A binder at this site has to cover exposed methionine, proline and tyrosine side chains while accommodating the lysines, arginines and backbone groups around them. Burying the first set is favorable, but taking water away from the second is costly unless polar partners replace it. The site belongs to a phosphotyrosine protein phosphatase I domain-containing protein, and spans a helical stretch, a loop and a strand.

Target sequence: MKVLFICNQNQNRSKTAEELFKDRFETKSAGLYNERPVTEKELFWADAIIVMEDEQRSEIAKRFPKKYMQKRILSLGIPDIYHYNQAELIELLNSKINKLL

Starting minibinder, 65 residues: GMSKKELEEYKESVKEGLKEFLEKSKNNPELKREKVRSAKDVPLEWGKEFKDDKELVSLVKEFLQ

Here is the predicted structure of the unmutated complex.
Amino acid sequence: MKVLFICNQNQNRSKTAEELFKDRFETKSAGLYNERPVTEKELFWADAIIVMEDEQRSEIAKRFPKKYMQKRILSLGIPDIYHYNQAELIELLNSKINKLL
Amino acid sequence: GMSKKELEEYKESVKEGLKEFLEKSKNNPELKREKVRSAKDVPLEWGKEFKDDKELVSLVKEFLQ
């Protein structure tokens, strides 16, 4: 199963998730507002797209209407208050992914 | 902004996505409901922004019902 994790900057939340779950899934991560934003090719590659906040899902729909309609996109509801590999972030990611995937 | 060409391509992408999804989900109301809940604000804005495109508005209405 190919999973693409997305947040705004691709520094903390999505990067942590990509590394955390790479033993369970084939994982990639991307950002929406960083220097190299997510591409349509990355969206096409994914079986599931996991965003950290609802607004990120809406932004994907705005930028990529067809891919939004074609793809499974799930929001975890994890705010941008954690640093990379923070223990509390890892606990939230595990809990939410185990319920969704 | 978008150029006229880019805007027409965007509108066609919206209509293609809606048509494909509506066909895929016609016998699966749970799939449709899940997609609508995920970002219904965006289809509402499509209908508002492109109100002069009757096909697009009709597709948005069908998607949201």

Each effect reflects how a predicted interface is rated, so structures and outcomes alike are computed, not measured. Every variant is made from the reference, the best design so far, and compared with it. Residues belong to the binder unless marked as the target's.

## Variant 1: position 34

What does E34->Y, in helix 2, do to the starting design?

Result: Predicted affinity is far lower, and the start remains the reference. E34 only grazes target L74, and with tyrosine there the binder has no reliable placement. So slight a contact does not explain the loss.

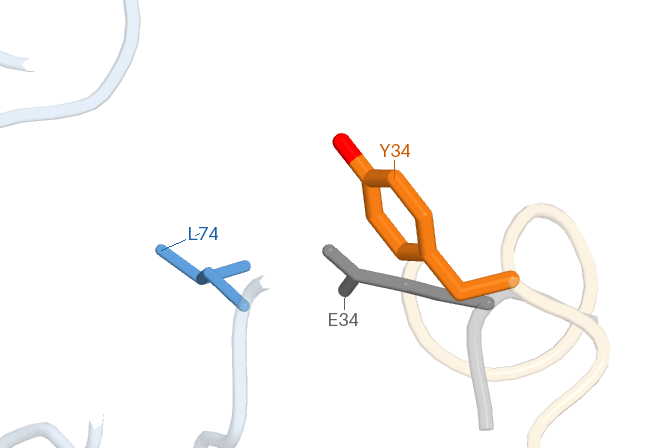
E34->Y near target L74, overlaid on the earlier pose, with the old side chain gray, the new one orange and target residues blue. Each close-up shows one of several predicted models, with close polar atoms joined by dashes; the discussion ignores those that don't recur across predictions.

## Variant 2: position 35

How does removing a helix 2 charge with K35->M affect the design?

Result: The variant is predicted to bind much more weakly and is dropped. K35 lies against target Y68 and M69 and hydrogen bonds to the backbone of target Y68 and K71, while its own backbone bonds to target Y68. M35 merely brushes target L74, in a different pose. Methionine offers a flexible chain but no amino group, which suggests that lysine's polar tip helps position the binder.

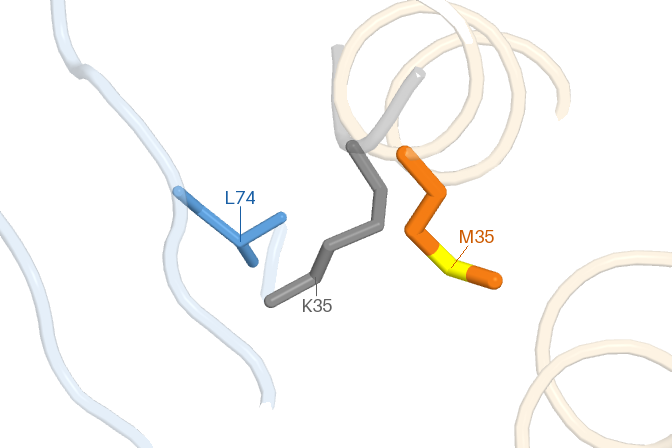
K35->M beside target L74, with the old binder overlaid on the new pose.

## Variant 3: position 24

What follows from the charge reversal K24->E in helix 1?

Result: The modelled interface deteriorates sharply, so K24 stays. Lysine lightly touches target Q70, whereas glutamate keeps no lasting contact. Losing a hydrogen bond donor near that residue may matter, though the contacts hardly account for so large an effect.

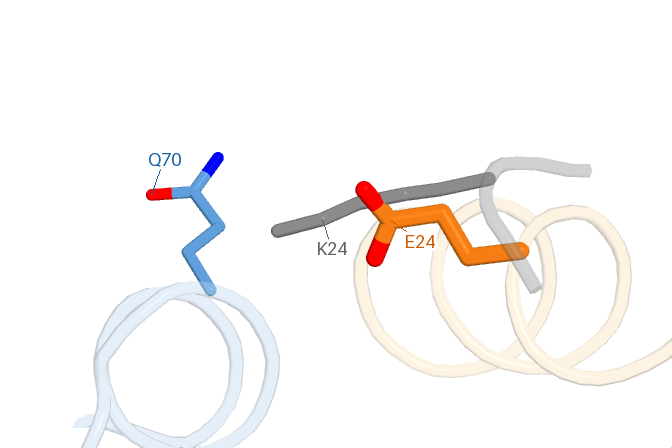
K24->E near target Q70.

## Variant 4: position 35

How does K35->R, which keeps the positive charge in helix 2, compare?

Result: It is predicted to bind far worse and is set aside. R35 still rests on target Y68 and M69 and bonds to the backbone of target Y68. However, the bond to target K71 disappears, as do those from the residue 35 backbone and S38 to target Y68. Arginine's broader head probably fits this network poorly.

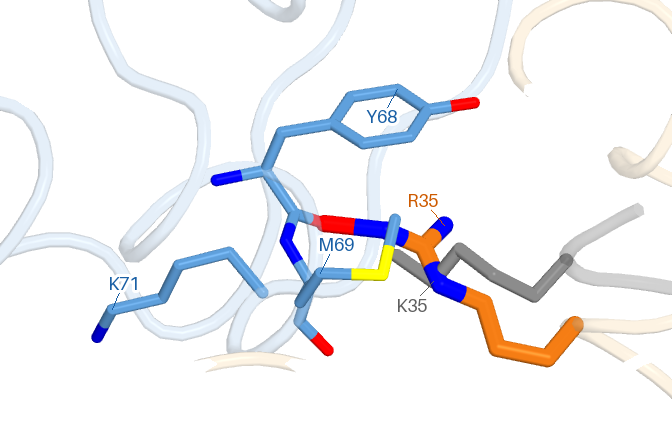
K35->R with target Y68, M69 and K71.

## Variant 5: position 17

What happens when G17->Y adds an aromatic ring to helix 1?

Result: Predicted affinity is much lower, and glycine is retained. G17 sits just within reach of target K66 and M69, while the tyrosine variant has no dependable pose. The helix may approach the target too closely here to admit a large side chain.

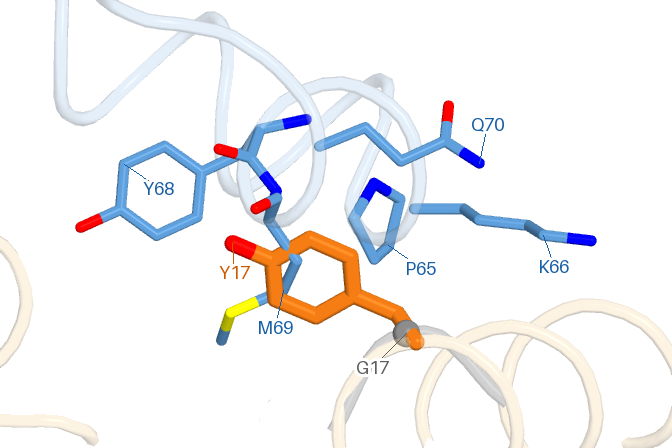
G17->Y overlaid on the earlier pose, among target P65, K66, Y68, M69 and Q70.

## Variant 6: position 21

What is the effect of trimming a helix 1 side chain with F21->A?

Result: The variant is predicted to bind far more weakly, leaving the reference unchanged. F21 presses against target M69, and without the ring no convincing complex emerges. Aromatic rings pair well with methionine's polarizable sulfur, and alanine is probably too short to provide that cover.

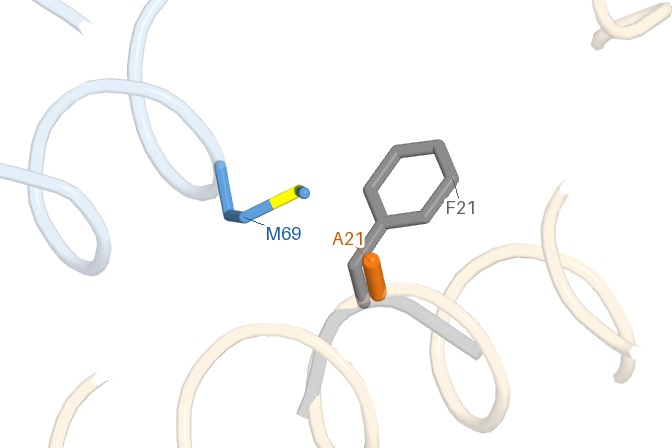
F21->A beside target M69, overlaid on the earlier pose.

## Variant 7: position 20

How does E20->Q, an acid-to-amide mutation in helix 1, fare?

Result: The modelled interface deteriorates greatly, and E20 is kept. Glutamate hydrogen bonds to target Q70, but with glutamine the binder's placement becomes uncertain. Since the shapes are similar, the carboxylate itself may matter, as a strong acceptor near a positively charged surface.

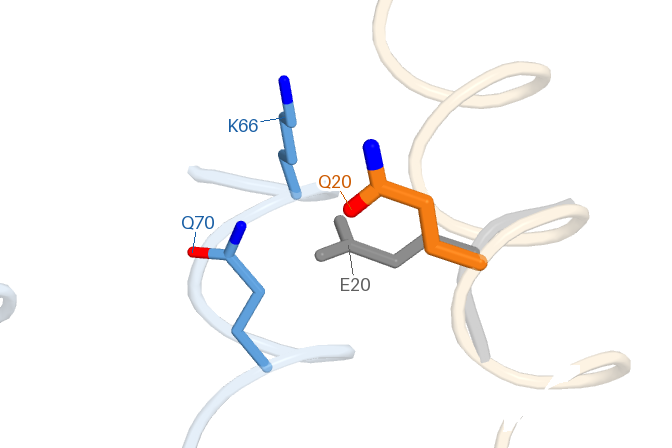
E20->Q with target K66 and Q70, overlaid on the earlier pose.

## Variant 8: position 35

What does an acid in helix 2, introduced by K35->E, do?

Result: This variant is predicted to bind much worse and is discarded. Lysine's contacts with target Y68, M69 and K71 give way to a glancing touch on target R57. S38 gains a hydrogen bond to target R57, but A39 leaves target Y68. A likely cause is that a carboxylate cannot donate hydrogen bonds to backbone carbonyls.

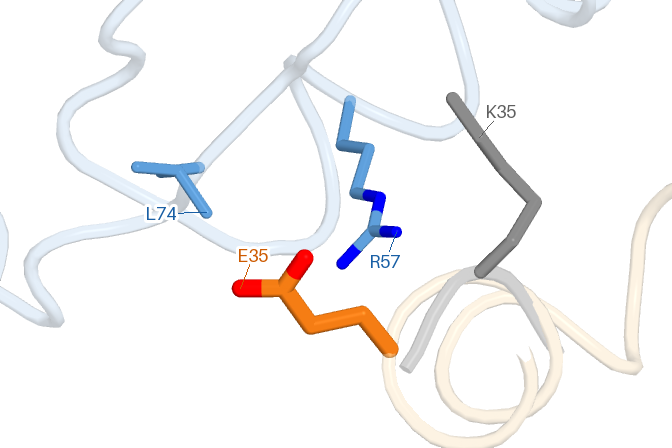
K35->E with target R57 and L74, the old binder overlaid on the new pose.

## Variant 9: positions 14 and 35

What comes of pairing V14->I in helix 1 with K35->Y in helix 2?

Result: Predicted affinity is far lower, and neither mutation is kept. In the reference, V14 rests on target P65 and K35 bonds to the target backbone. The variant cannot be placed reliably. The earlier variants make the loss of lysine a plausible cause, but the effect of I14 is not isolated.

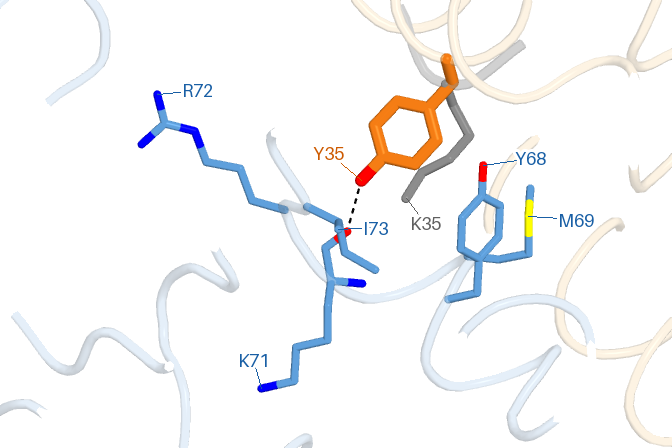
K35->Y with target Y68, M69, K71, R72 and I73.

## Variant 10: positions 10 and 13

How does moving an aromatic ring along helix 1, through Y10->Q and S13->F, turn out?

Result: The pair is predicted to bind much more weakly, so the reference stands. Y10 covers target K62 and P65 and bonds to the backbone of target K62, while S13 skims target P65 and K66. The variant has no trustworthy pose. Lost tyrosine contacts, crowding by phenylalanine, or both could be responsible.

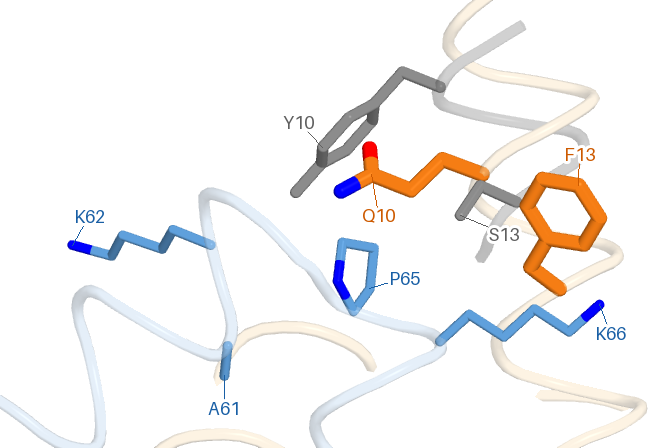
Y10->Q and S13->F with target A61, K62, P65 and K66.

## Variant 11: position 42

What difference does one extra carbon make in V42->L, on helix 2?

Result: The modelled interface deteriorates markedly, and valine stays. V42 nestles against target S58, A61 and K62. Of these, L42 meets only A61, and the K35 backbone loses its bond to target Y68. The longer side chain may nudge the helix out of position.

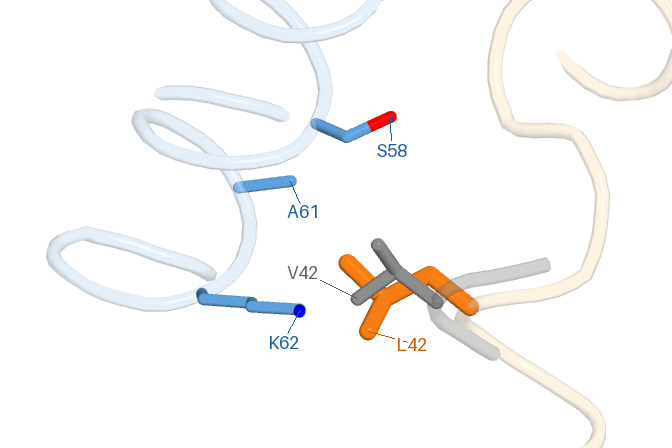
V42->L with target S58, A61 and K62.

## Variant 12: position 43

How does the design respond to P43->V in helix 2?

Result: It is predicted to bind better and becomes the reference. Neither residue contacts the target consistently. The K35 backbone and S38 each lose a hydrogen bond to target Y68, and V42 leaves target S58, so the contacts do not explain the gain. Valine restores a backbone NH that proline lacks, which may steady the helix.

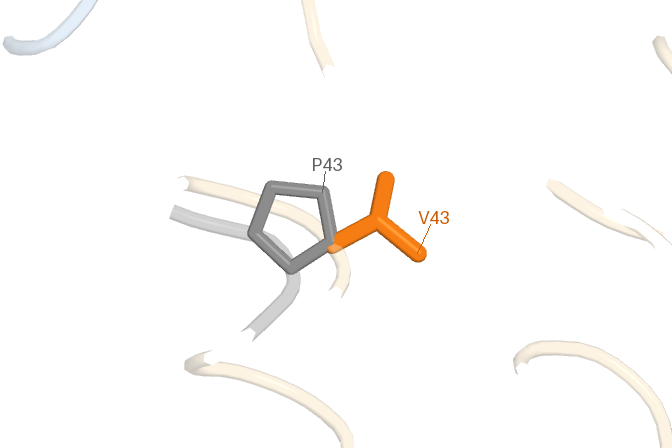
P43->V, with no target residue near enough to be drawn.

## Variant 13: positions 17 and 39

What happens when G17->L in helix 1 accompanies A39->V in helix 2?

Result: Predicted affinity is much lower, and both mutations are dropped. In the reference, G17 grazes target K66 and M69, and A39 lies against target Y68. The variant finds no well-defined pose. Crowding at position 17 would agree with the tyrosine variant, although V39 could also contribute.

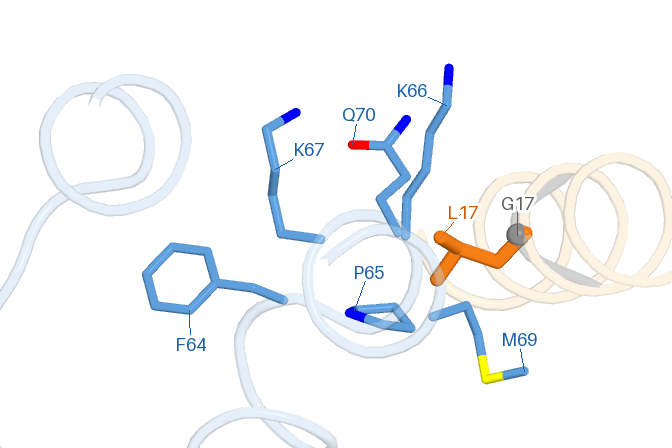
G17->L overlaid on the earlier pose, near target residues including P65, K66, M69 and Q70.

## Variant 14: position 20

What does reversing a helix 1 charge with E20->K do?

Result: The variant is predicted to bind worse, so E20 remains. Its hydrogen bond to target Q70 dwindles to a faint contact with lysine. Together with the glutamine variant, this suggests a preference for an acid, perhaps reinforced by nearby target K66.

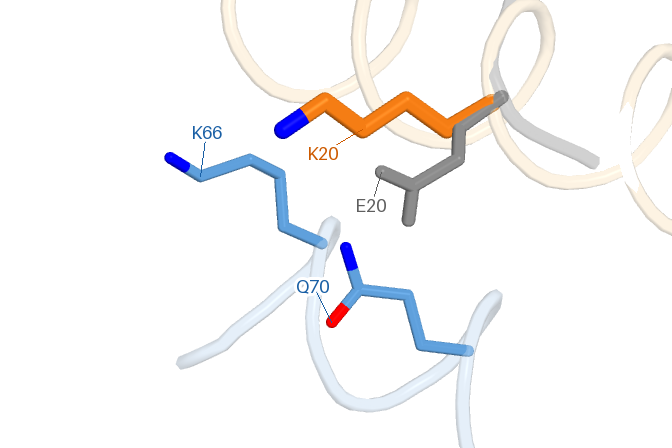
E20->K with target K66 and Q70.

## Variant 15: positions 38 and 39

How do the neighboring helix 2 mutations S38->D and A39->N fare together?

Result: The modelled interface improves, and both join V43 in the reference. Where the S38 backbone bonds to target Y68, D38 instead leans on target L74. N39 preserves alanine's packing against target Y68 and adds hydrogen bonds to that residue and to the backbone of target I73. D41 also gains a salt bridge with target R57. Reaching the target strand plausibly helps, but neither mutation can be credited alone.

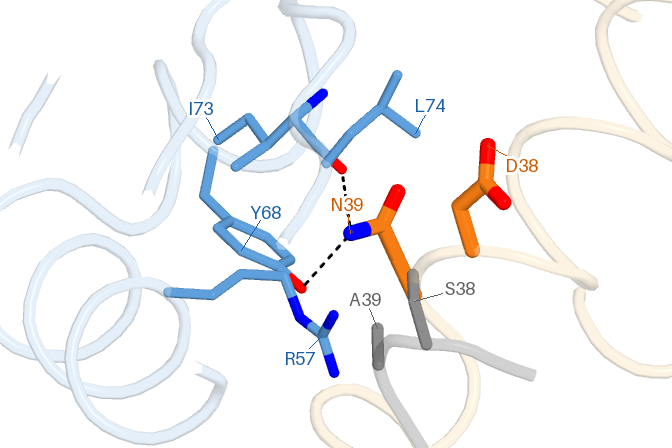
S38->D and A39->N with target R57, Y68, I73 and L74.

## Variant 16: position 63

What follows when F63->Y adds a hydroxyl in helix 3?

Result: The variant is predicted to bind far more weakly and is not kept. Both rings touch target M69. Elsewhere, V42 regains target S58, but D38 leaves target L74, N39 loses its bond to target I73, and the salt bridge from D41 to target R57 breaks. The hydroxyl may disturb packing between the binder's helices and so shift helix 2.

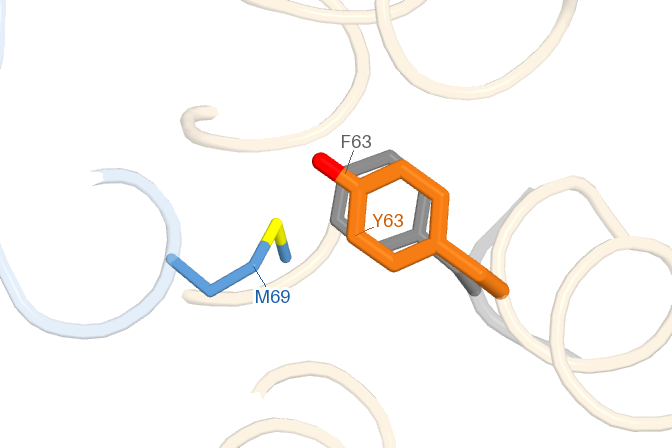
F63->Y beside target M69.

## Variant 17: position 38

How does neutralizing a helix 2 acid with D38->N affect the design?

Result: It is predicted to bind more tightly, and N38 is carried forward. Asparagine maintains the contact with target L74 and adds a hydrogen bond from its backbone to target R57. E34 now lies against target R72 and forms a salt bridge with it. Removing a negative charge one turn from E34 may favor that arrangement.

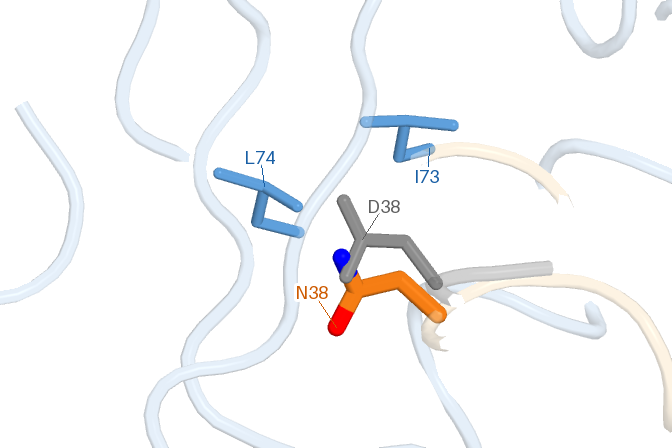
D38->N with target I73 and L74.

## Variant 18: position 43

What is the effect of shortening a helix 2 side chain with V43->A?

Result: Predicted affinity is far lower, so valine stays. In the current reference V43 reaches target M69, whereas alanine makes no lasting contact. V42 gains target S58 and W46 gains target Y68, but S13 leaves target P65 and N39 loses its bond to target I73. Because alanine suits helices well, valine's advantage probably involves its bulk and goes beyond replacing proline.

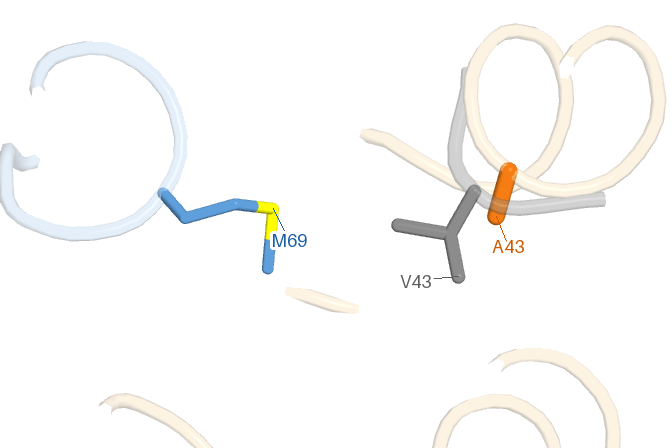
V43->A beside target M69.

## What this target wants

The best design is variant 17, which carries S38->N, A39->N and P43->V. It is predicted to bind far better than the start, and its interface is modelled with confidence.

Final sequence: GMSKKELEEYKESVKEGLKEFLEKSKNNPELKREKVRNNKDVVLEWGKEFKDDKELVSLVKEFLQ

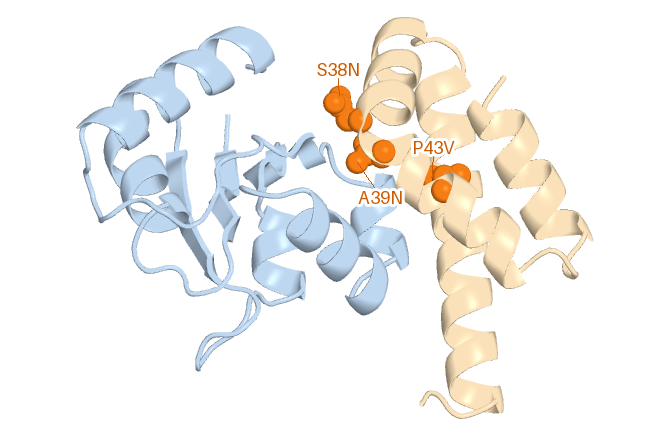
The final complex, with the target pale blue, the binder pale orange and side chains that differ from the start as orange spheres.

The predictions favor a closely fitted hydrophobic center. L18, F21, V43, W46 and F63 surround target M69, while Y10, S13, V14 and W46 cover target P65. A compact V42 sits against target A61 and Y68.

Around that center, they favor specific polar partners. Lysine at 35 bonds to the backbone of target Y68 and K71, and the asparagines at 38 and 39 extend the interface to target L74 and I73. The acids E16, E34 and D41 pair with target K66, R72 and R57, respectively, and E20 and K24 both bond to target Q70.

The predictions argue against bulk at position 17, alanine at 21 or 43, replacement of K35, and loss of the existing charge at 20, 24 or 34. Even the conservative mutations K35->R, V42->L and F63->Y lower predicted affinity greatly, so exact shape appears to matter here as much as chemical class.